Biochemist: The target is a MarR family EPS-associated transcriptional regulator from Betaproteobacteria, with this sequence: MHSAPHRPMTPKDEAHFKLLRILELEPDITQRELARRLGVSMGKANYLLNGLIEKGLVKASNFSRGDHKLNKLIYLLTPAGFTNRVQLTRCYLARKEAEYEALHIEIESLRQAQLEAESKGL

The starting design is this minibinder: NERLERLIARFETLRRKYREGRLSADAYIVALNYVISQLQQLEKETEDPELRRRVRRFRRRVERELISAFEARRRREEAAQ

The predicted pose of the binder on its target:
């Protein structure tokens, strides 16, 4: 029917998932590089990042090295951020597995049809 | 505190595996990030000021290790070019 009791992963959820995964590996990533990896404008990347911070999923922290010339801004996942990332991972994986299964079935159907046509000289 | 002790033991295990080459830099970074998040939560939950200060001090120790791991990974990637 038209609505399901479960909410499928939205494009916004997917963007949040990808952003959280990137920050897990590279907390000191620049917004420019983040935009590059997401394939979006710097303004869009900033908007997405601030949305996660506003939701309490990510926290920006300043880090001073022992060198008084360098300060780094880093983005660490909060406990809620890790929980959210795990849940989104489950949803993303489930969707990708379903897509893979459907594609595999389609490919096998085409292979069977091709083999049958060849055996009949069509 | 048992939770703090478990997180310290987890950190030491991760650090040992990483230094022995039995844990990739990427896996180490993700694991340390998670340990930091658990320490942040423990810090918020701890009412005893002395214990909270110990948790915060250890969290900062793990944060420094995380940044050091980033820098080591970046230098190795630059050297491979």
């Amino acid at each position: 029917m038209h609505s399901a009791p479960h909410r499928p992963m939205t494009p916004k959820d997917e963007a949040h998932f990808k952003l959280l995964r990137i920050l897990e590996l590279e907390p000191d990533i620049t917004q420019r590089e983040l935009a590059r990896r997401l394939g979006v404008s710097m303004g869009k990347a900033n908007y997405l990042l601030n949305g996660l911070i506003e939701k309490g999923l990510v926290k920006a922290s300043n880090f001073s090295r022992g060198d008084h010339k360098l300060n780094k801004l880093i983005y660490l996942l909060t406990p809620a951020g890790f929980t959210n990332r795990v849940q989104l991972t489950r949803c993303y994986l489930a969707r990708k597995e379903a897509e893979y299964e459907a594609l595999h079935i389609e490919i096998e159907s085409l292979r069977q049809a091709q083999l049958e046509a060849e055996s009949k000289g069509l | 505190n048992e939770r703090l002790e478990r997180l310290i033991a987890r950190f030491e295990t991760l650090r040992r595996k990483y230094r022995e080459g039995r844990l990739s830099a990427d896996a180490y970074i993700v694991a340390l990030n998670y340990v930091i998040s658990q320490l942040q939560q423990l810090e918020k939950e701890t009412e005893d000021p002395e214990l909270r200060r110990r948790v915060r001090r250890f969290r900062r120790r793990v944060e420094r290790e995380l940044i050091s791991a980033f820098e080591a990974r970046r230098r190795r990637e630059e050297a491979a070019q």

Structural biologist: Every structure and binding outcome here comes from computation rather than experiment.

Biochemist: Is Gln41Leu/Phe70Trp a good idea or a bad idea for binding?

Structural biologist: A bad one; predicted binding drops. In the starting design, our current lead, Gln41 on helix 2 grazes the target's Pro79, while Phe70 on helix 3 rests against its Pro27 and Asp28. The mutant has no reliable placement on the target. Tryptophan may be too bulky for that loop, but either change could be responsible.

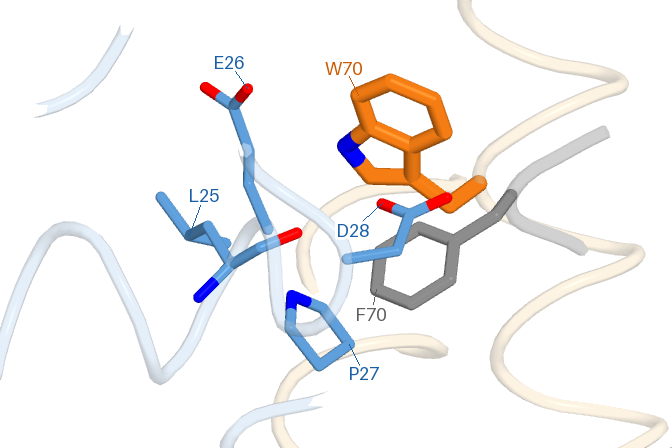
Phe70Trp beside target Leu25, Glu26, Pro27 and Asp28, with the old side chain gray, the new one orange and target residues blue. These views use one predicted model apiece and draw its polar contacts as dashes; the text goes by what most predictions agree on, which may be fewer bonds.

Biochemist: True or false: Asp26Leu/Asn33Leu binds less tightly than the current lead.

Structural biologist: True, as predicted. On helix 2, Asp26 touches the target's Leu25, and Asn33 hydrogen-bonds to the backbone of target Glu24 while contacting Phe82. A leucine side chain cannot form that bond, which may be why the mutant finds no convincing binding mode.

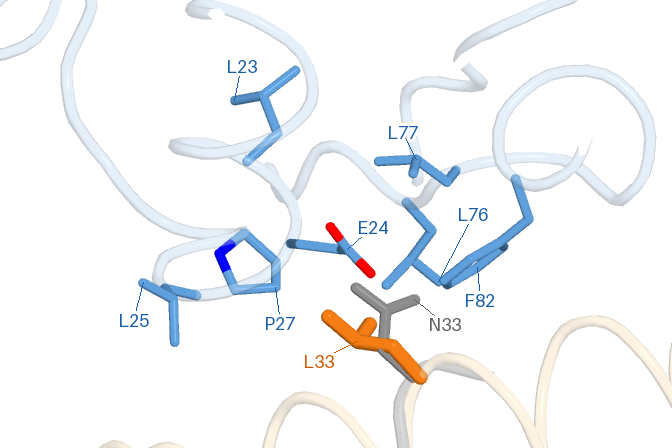
Asn33Leu overlaid on the earlier pose, near target Glu24, Leu77 and Phe82.

Biochemist: Does Gln40Leu/Glu63Gln/Glu71Tyr outperform the current lead?

Structural biologist: No, they are predicted to perform alike, though the mutant docks differently. Binder residue 40 moves from the fringe of target residues 76 to 79 onto Pro27, Asp28 and Ile74. Residue 63 goes from skimming target Leu76 to hydrogen-bonding with the Glu24 backbone. Residue 71 trades a salt bridge to target Arg65 for a hydrogen bond to Arg85 and contact with Val86. We keep the current lead.

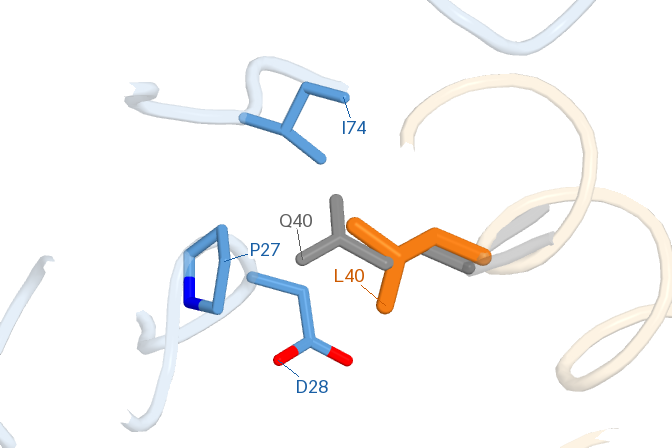
Gln40Leu near target Pro27, Asp28 and Ile74, with the old binder overlaid on the new pose.

Biochemist: What is the expected outcome of Leu66Val/Phe70His?

Structural biologist: Binding is likely impaired. The binder's Leu66 lightly brushes target Pro27 and Leu76, one helical turn from Phe70. The mutant cannot be placed with confidence, perhaps because a shorter side chain and a more polar ring together offer Pro27 less hydrophobic cover.

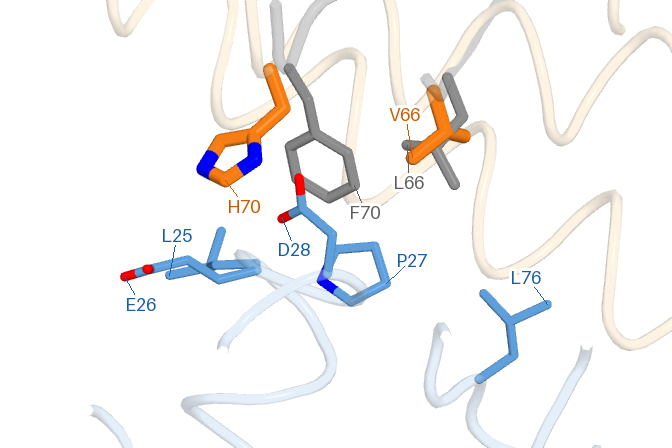
Leu66Val and Phe70His beside target residues 25 to 28 and Leu76.

Biochemist: Suppose we introduce Glu71Pro/Arg74Glu. Is binding predicted to drop?

Structural biologist: Yes, it is, and the docking becomes uncertain. Proline cannot keep Glu71's salt bridge to target Arg65 and may distort helix 3. The binder's Arg74 has no consistent partner, but reversing its charge near the target's acidic Asp28 could also hurt.

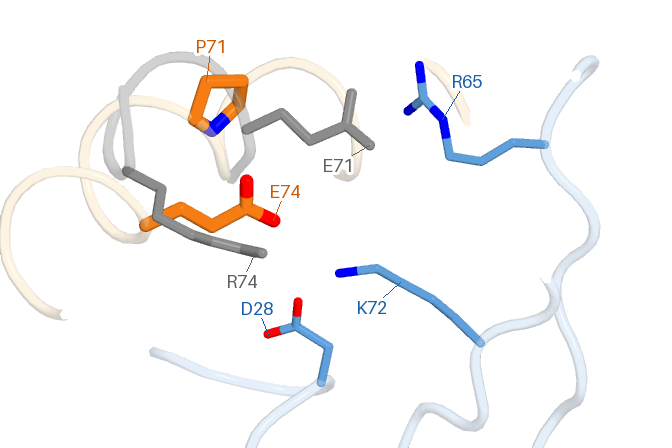
Glu71Pro and Arg74Glu overlaid on the earlier pose, near target Asp28, Arg65 and Lys72.

Biochemist: How about Leu4Phe/Asn33His/Glu63Met: good idea or bad?

Structural biologist: Good idea; predicted affinity rises sharply. His33 keeps asparagine's bond to the target's Glu24 backbone, adds one to the Leu77 backbone, and nestles among Glu24, Pro27, Leu76, Leu77 and Phe82. Its ring can donate and accept hydrogen bonds while filling space, which seems to suit this spot. Met63 replaces a charged residue that hardly reaches target Leu76 and leans on Ile74. Position 4, on helix 1, stays off the interface.

The binder's Ser37 also gains a bond to the Leu77 backbone, and Gln41 settles against Pro79. The credit can't be divided, but all three changes go into the current lead.

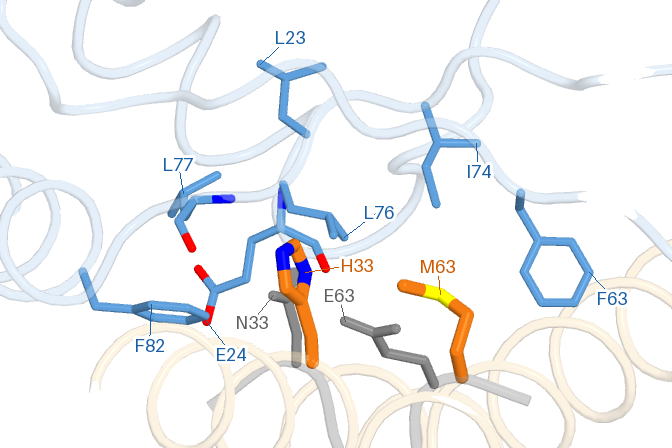
Asn33His and Glu63Met among target Glu24, Phe63, Ile74, Leu76, Leu77 and Phe82.

Biochemist: True or false: Ile36Leu/Gln41His binds less tightly than the current lead.

Structural biologist: True, and by a wide predicted margin. Binder residue 36 shifts from the edge of target Leu76 to Leu25, while residue 41 leaves Pro79 and only grazes Asp28. The salt bridge from Glu71 to target Arg65 disappears too. Such different partners suggest that helix 2 has slipped out of its seat.

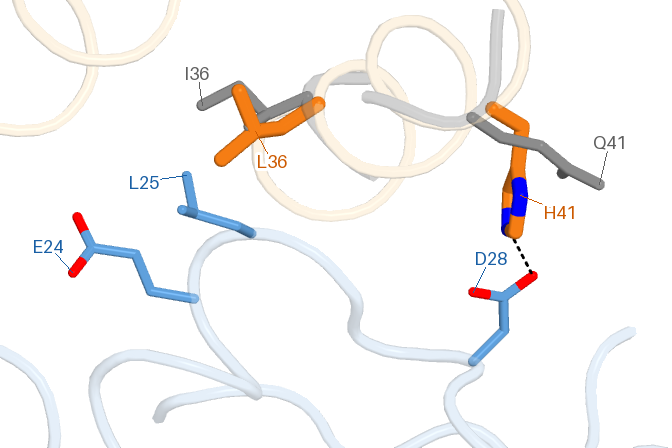
Ile36Leu and Gln41His near target Glu24, Leu25 and Asp28, with the old binder overlaid on the new pose.

Biochemist: Does Asp26Asn outperform the current lead?

Structural biologist: No, the predictions are alike, so it isn't kept. Either side chain lies against the target's Leu25. They are similar in shape, and the negative charge apparently contributes little beside a leucine.

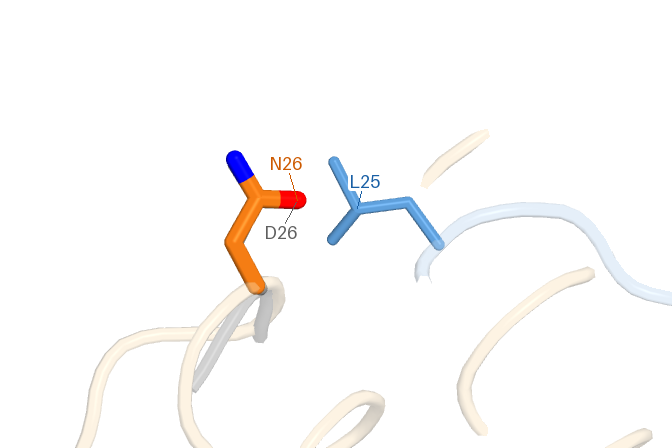
Asp26Asn next to target Leu25.

Biochemist: What should we expect from Arg59Met?

Structural biologist: Probably comparable binding, and the current lead stays. Neither residue at this helix 3 position makes a lasting contact with the target. The binder's Ser37 loses its bond to the target's Leu77 backbone, at no evident cost.

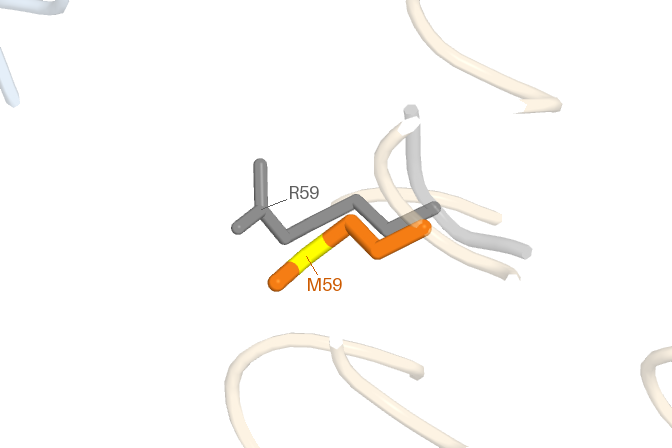
Arg59Met, with no target residue close enough to draw.

Biochemist: Assume His33Asn/Phe70Ser is introduced. Is binding predicted to drop?

Structural biologist: Yes, steeply. Asn33 keeps the target's Glu24 backbone and Phe82 but gives up the Leu77 bond and the rest of histidine's close fit. Ser70 swaps contact with target Asp28 for a bond to the Leu25 backbone.

The binder's Val30, Ser37 and Gln41 lose interactions as well. Its Leu66 gains target Pro27, and Glu71 pairs with Lys72 but nears the like-charged Asp28. The result fits an important role for His33, though Ser70 may share the blame.

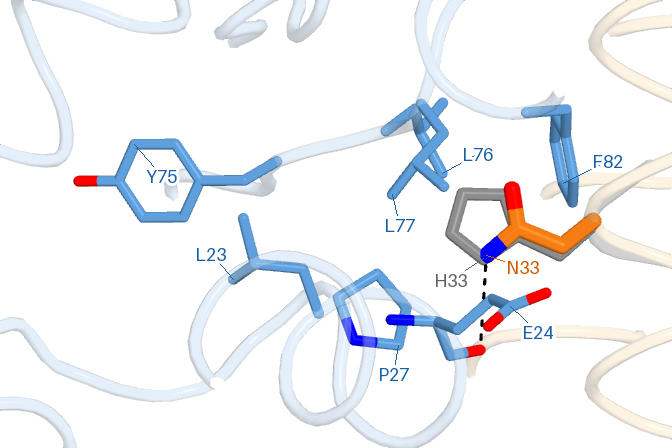
His33Asn among target Glu24, Pro27, Leu76, Leu77 and Phe82.

Biochemist: Would Thr13Glu/Asp26Asn/Ile67Phe be a good or a bad idea?

Structural biologist: Neither, really. Predicted binding holds steady, so we leave these out. Binder residue 13 is off the interface, and residue 26 still meets target Leu25. Phe67 keeps isoleucine's contact with target Phe63 and also reaches Ile74. Meanwhile the binder's Arg74 loses both a salt bridge to target Asp28 and an unfavorable approach to Lys72, so the effects may cancel.

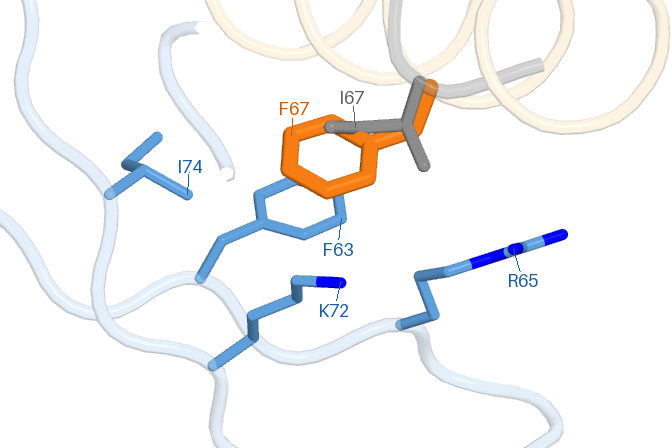
Ile67Phe near target Phe63, Arg65, Lys72 and Ile74.

Biochemist: True or false: Lys44Ala/Phe70Lys binds less tightly than the current lead.

Structural biologist: False; it is predicted to bind more tightly. Where Phe70 simply touches target Asp28, Lys70 forms a salt bridge with it and lies along Glu26. A flexible, positive side chain plausibly suits this acidic loop, although the change at position 44, which makes no regular target contact, could contribute.

The binder's Ile36 now rests on target Leu76, and its Met63 and Leu66 on Pro27. In exchange, Ile67 leaves target Phe63, Arg73 loses its bond to the Leu25 backbone, and Arg74 its bridge to Asp28. This mutant becomes the current lead.

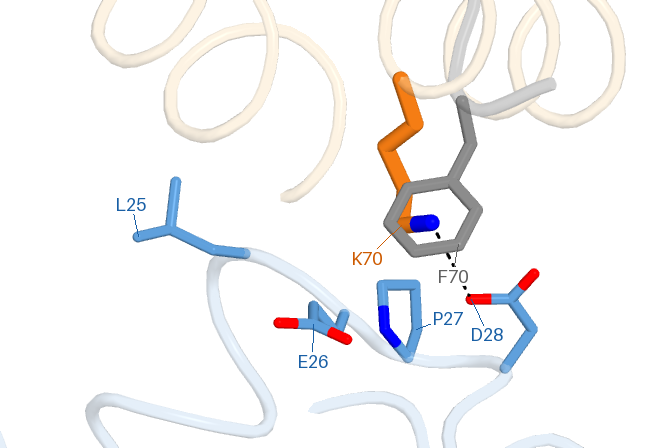
Phe70Lys beside target Leu25, Glu26, Pro27 and Asp28.

Biochemist: Does Gln40Met outperform the current lead?

Structural biologist: Yes, it is predicted to, and we carry it forward. Gln40 hydrogen-bonds to the target's Ser61, whereas Met40 lies against Leu76 on a target strand. Covering that hydrophobic side chain seems worth more than the polar bond. Leucine here brought no gain earlier, but it came with other changes and another pose.

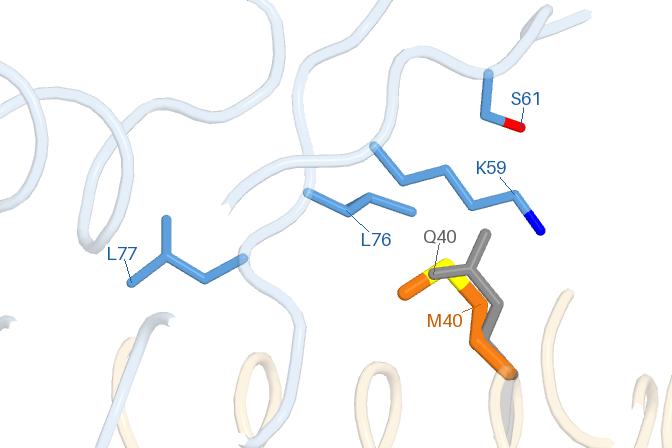
Gln40Met near target Lys59, Ser61, Leu76 and Leu77.

Biochemist: What is the expected outcome of Ile29Val/Ile67Met?

Structural biologist: Likely comparable to the current lead, which stays. The smaller Val29 still reaches target Leu25. Met67 keeps isoleucine's contact with target Asp28 and adds Phe63, while the bridge from Glu71 to target Arg65 is lost. That may be an even trade.

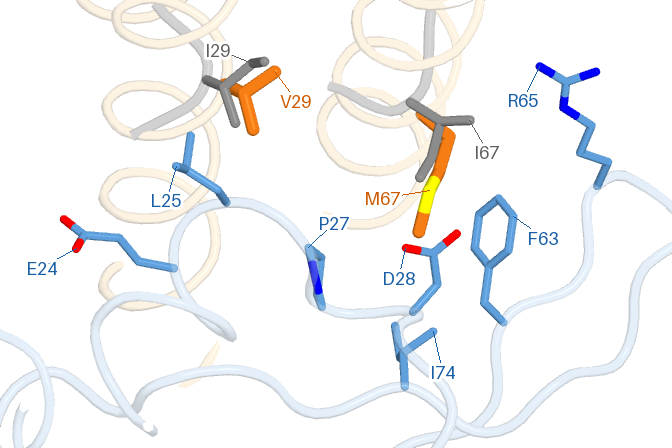
Ile29Val and Ile67Met, with nearby target residues including Leu25, Asp28, Phe63 and Arg65.

Biochemist: Suppose Asp26Asn goes into this current lead. Is binding predicted to drop?

Structural biologist: No, it is predicted to stay level, and aspartate remains. Contact with target Leu25 is the same before and after, again suggesting that charge matters little here.

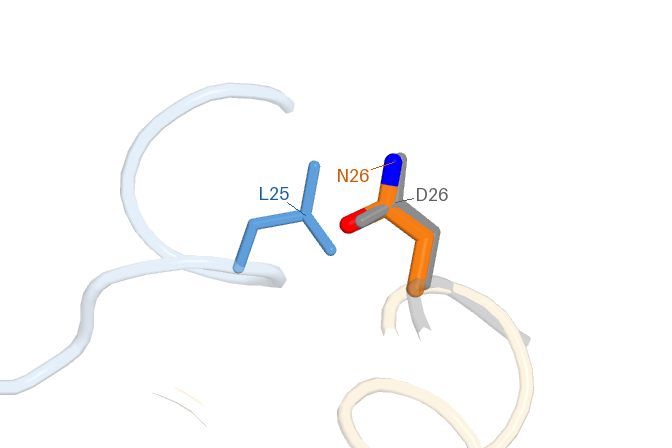
Asp26Asn alongside target Leu25.

Biochemist: Good idea or bad idea: Ser37Asp?

Structural biologist: Bad idea; predicted binding falls a long way, and no dependable pose emerges. Ser37 hydrogen-bonds to the backbone of target Leu77 and Thr78 and touches Phe82. Aspartate is larger and normally cannot donate a hydrogen bond. It probably crowds the site and forces a negative charge against backbone oxygens and a hydrophobic ring.

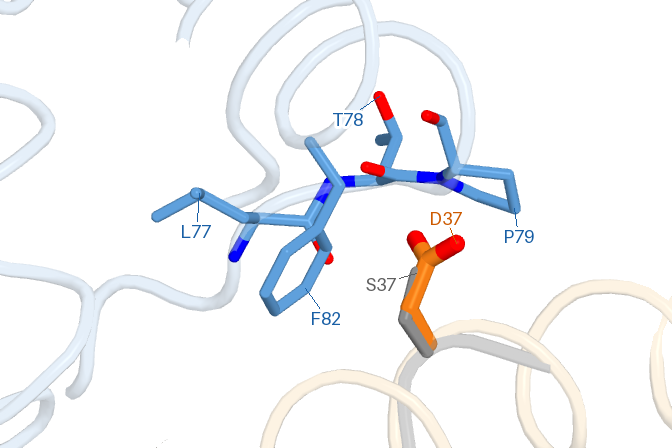
Ser37Asp overlaid on the earlier pose, near target Leu77, Thr78, Pro79 and Phe82.

Biochemist: True or false: Glu12Arg/Phe58Leu binds less tightly than the current lead.

Structural biologist: False; predicted binding is roughly equal, and neither change is kept. Binder positions 12, on helix 1, and 58, on helix 3, have no persistent target contact before or after, which probably explains it.

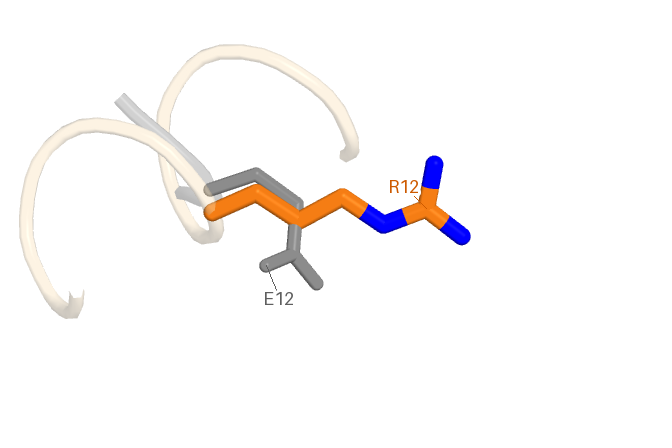
Glu12Arg, with no target residue near enough to draw.

Biochemist: Which design comes out best overall?

Structural biologist: The one carrying Leu4Phe/Asn33His/Gln40Met/Lys44Ala/Glu63Met/Phe70Lys. It has a confidently modelled interface and is predicted to bind far better than the start. Its sequence is: NERFERLIARFETLRRKYREGRLSADAYIVALHYVISQLMQLEAETEDPELRRRVRRFRRRVMRELISAKEARRRREEAAQ

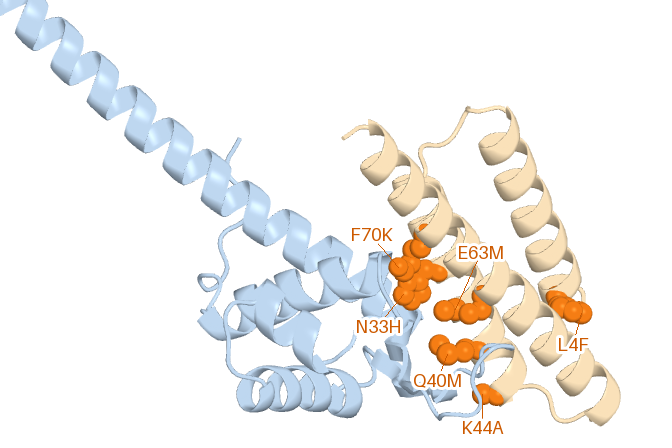
The final complex, with the target pale blue, the binder pale orange and side chains that differ from the start as orange spheres.

Biochemist: So what does this target want from a binder?

Structural biologist: The predictions favor polar anchors on helix 2 with hydrophobic side chains around them. Histidine at binder position 33 links the target's Glu24 and Leu77 backbones, and a small, neutral serine at 37 bonds to those of Leu77 and Thr78. Around these, the binder's Ile29 and Val30 cover target Leu25, Tyr34 meets Phe82, Ile36 and Met40 cover Leu76, and Gln41 meets Pro79.

On helix 3, they favor hydrophobic residues at 63 and 66 against target Pro27, with Met63 also reaching Phe63 and Ile74, and lysine at 70 facing the acidic Glu26 and Asp28. The bridge from binder Glu71 to target Arg65 looks less essential, and positions 26, 29 and 67 tolerate some variation.

The clearest thing to avoid is aspartate at 37. Because they were tried only in pairs, the evidence is weaker against leucine or asparagine at 33, leucine at 36, leucine or histidine at 41, tryptophan, histidine or serine at 70, and proline at 71.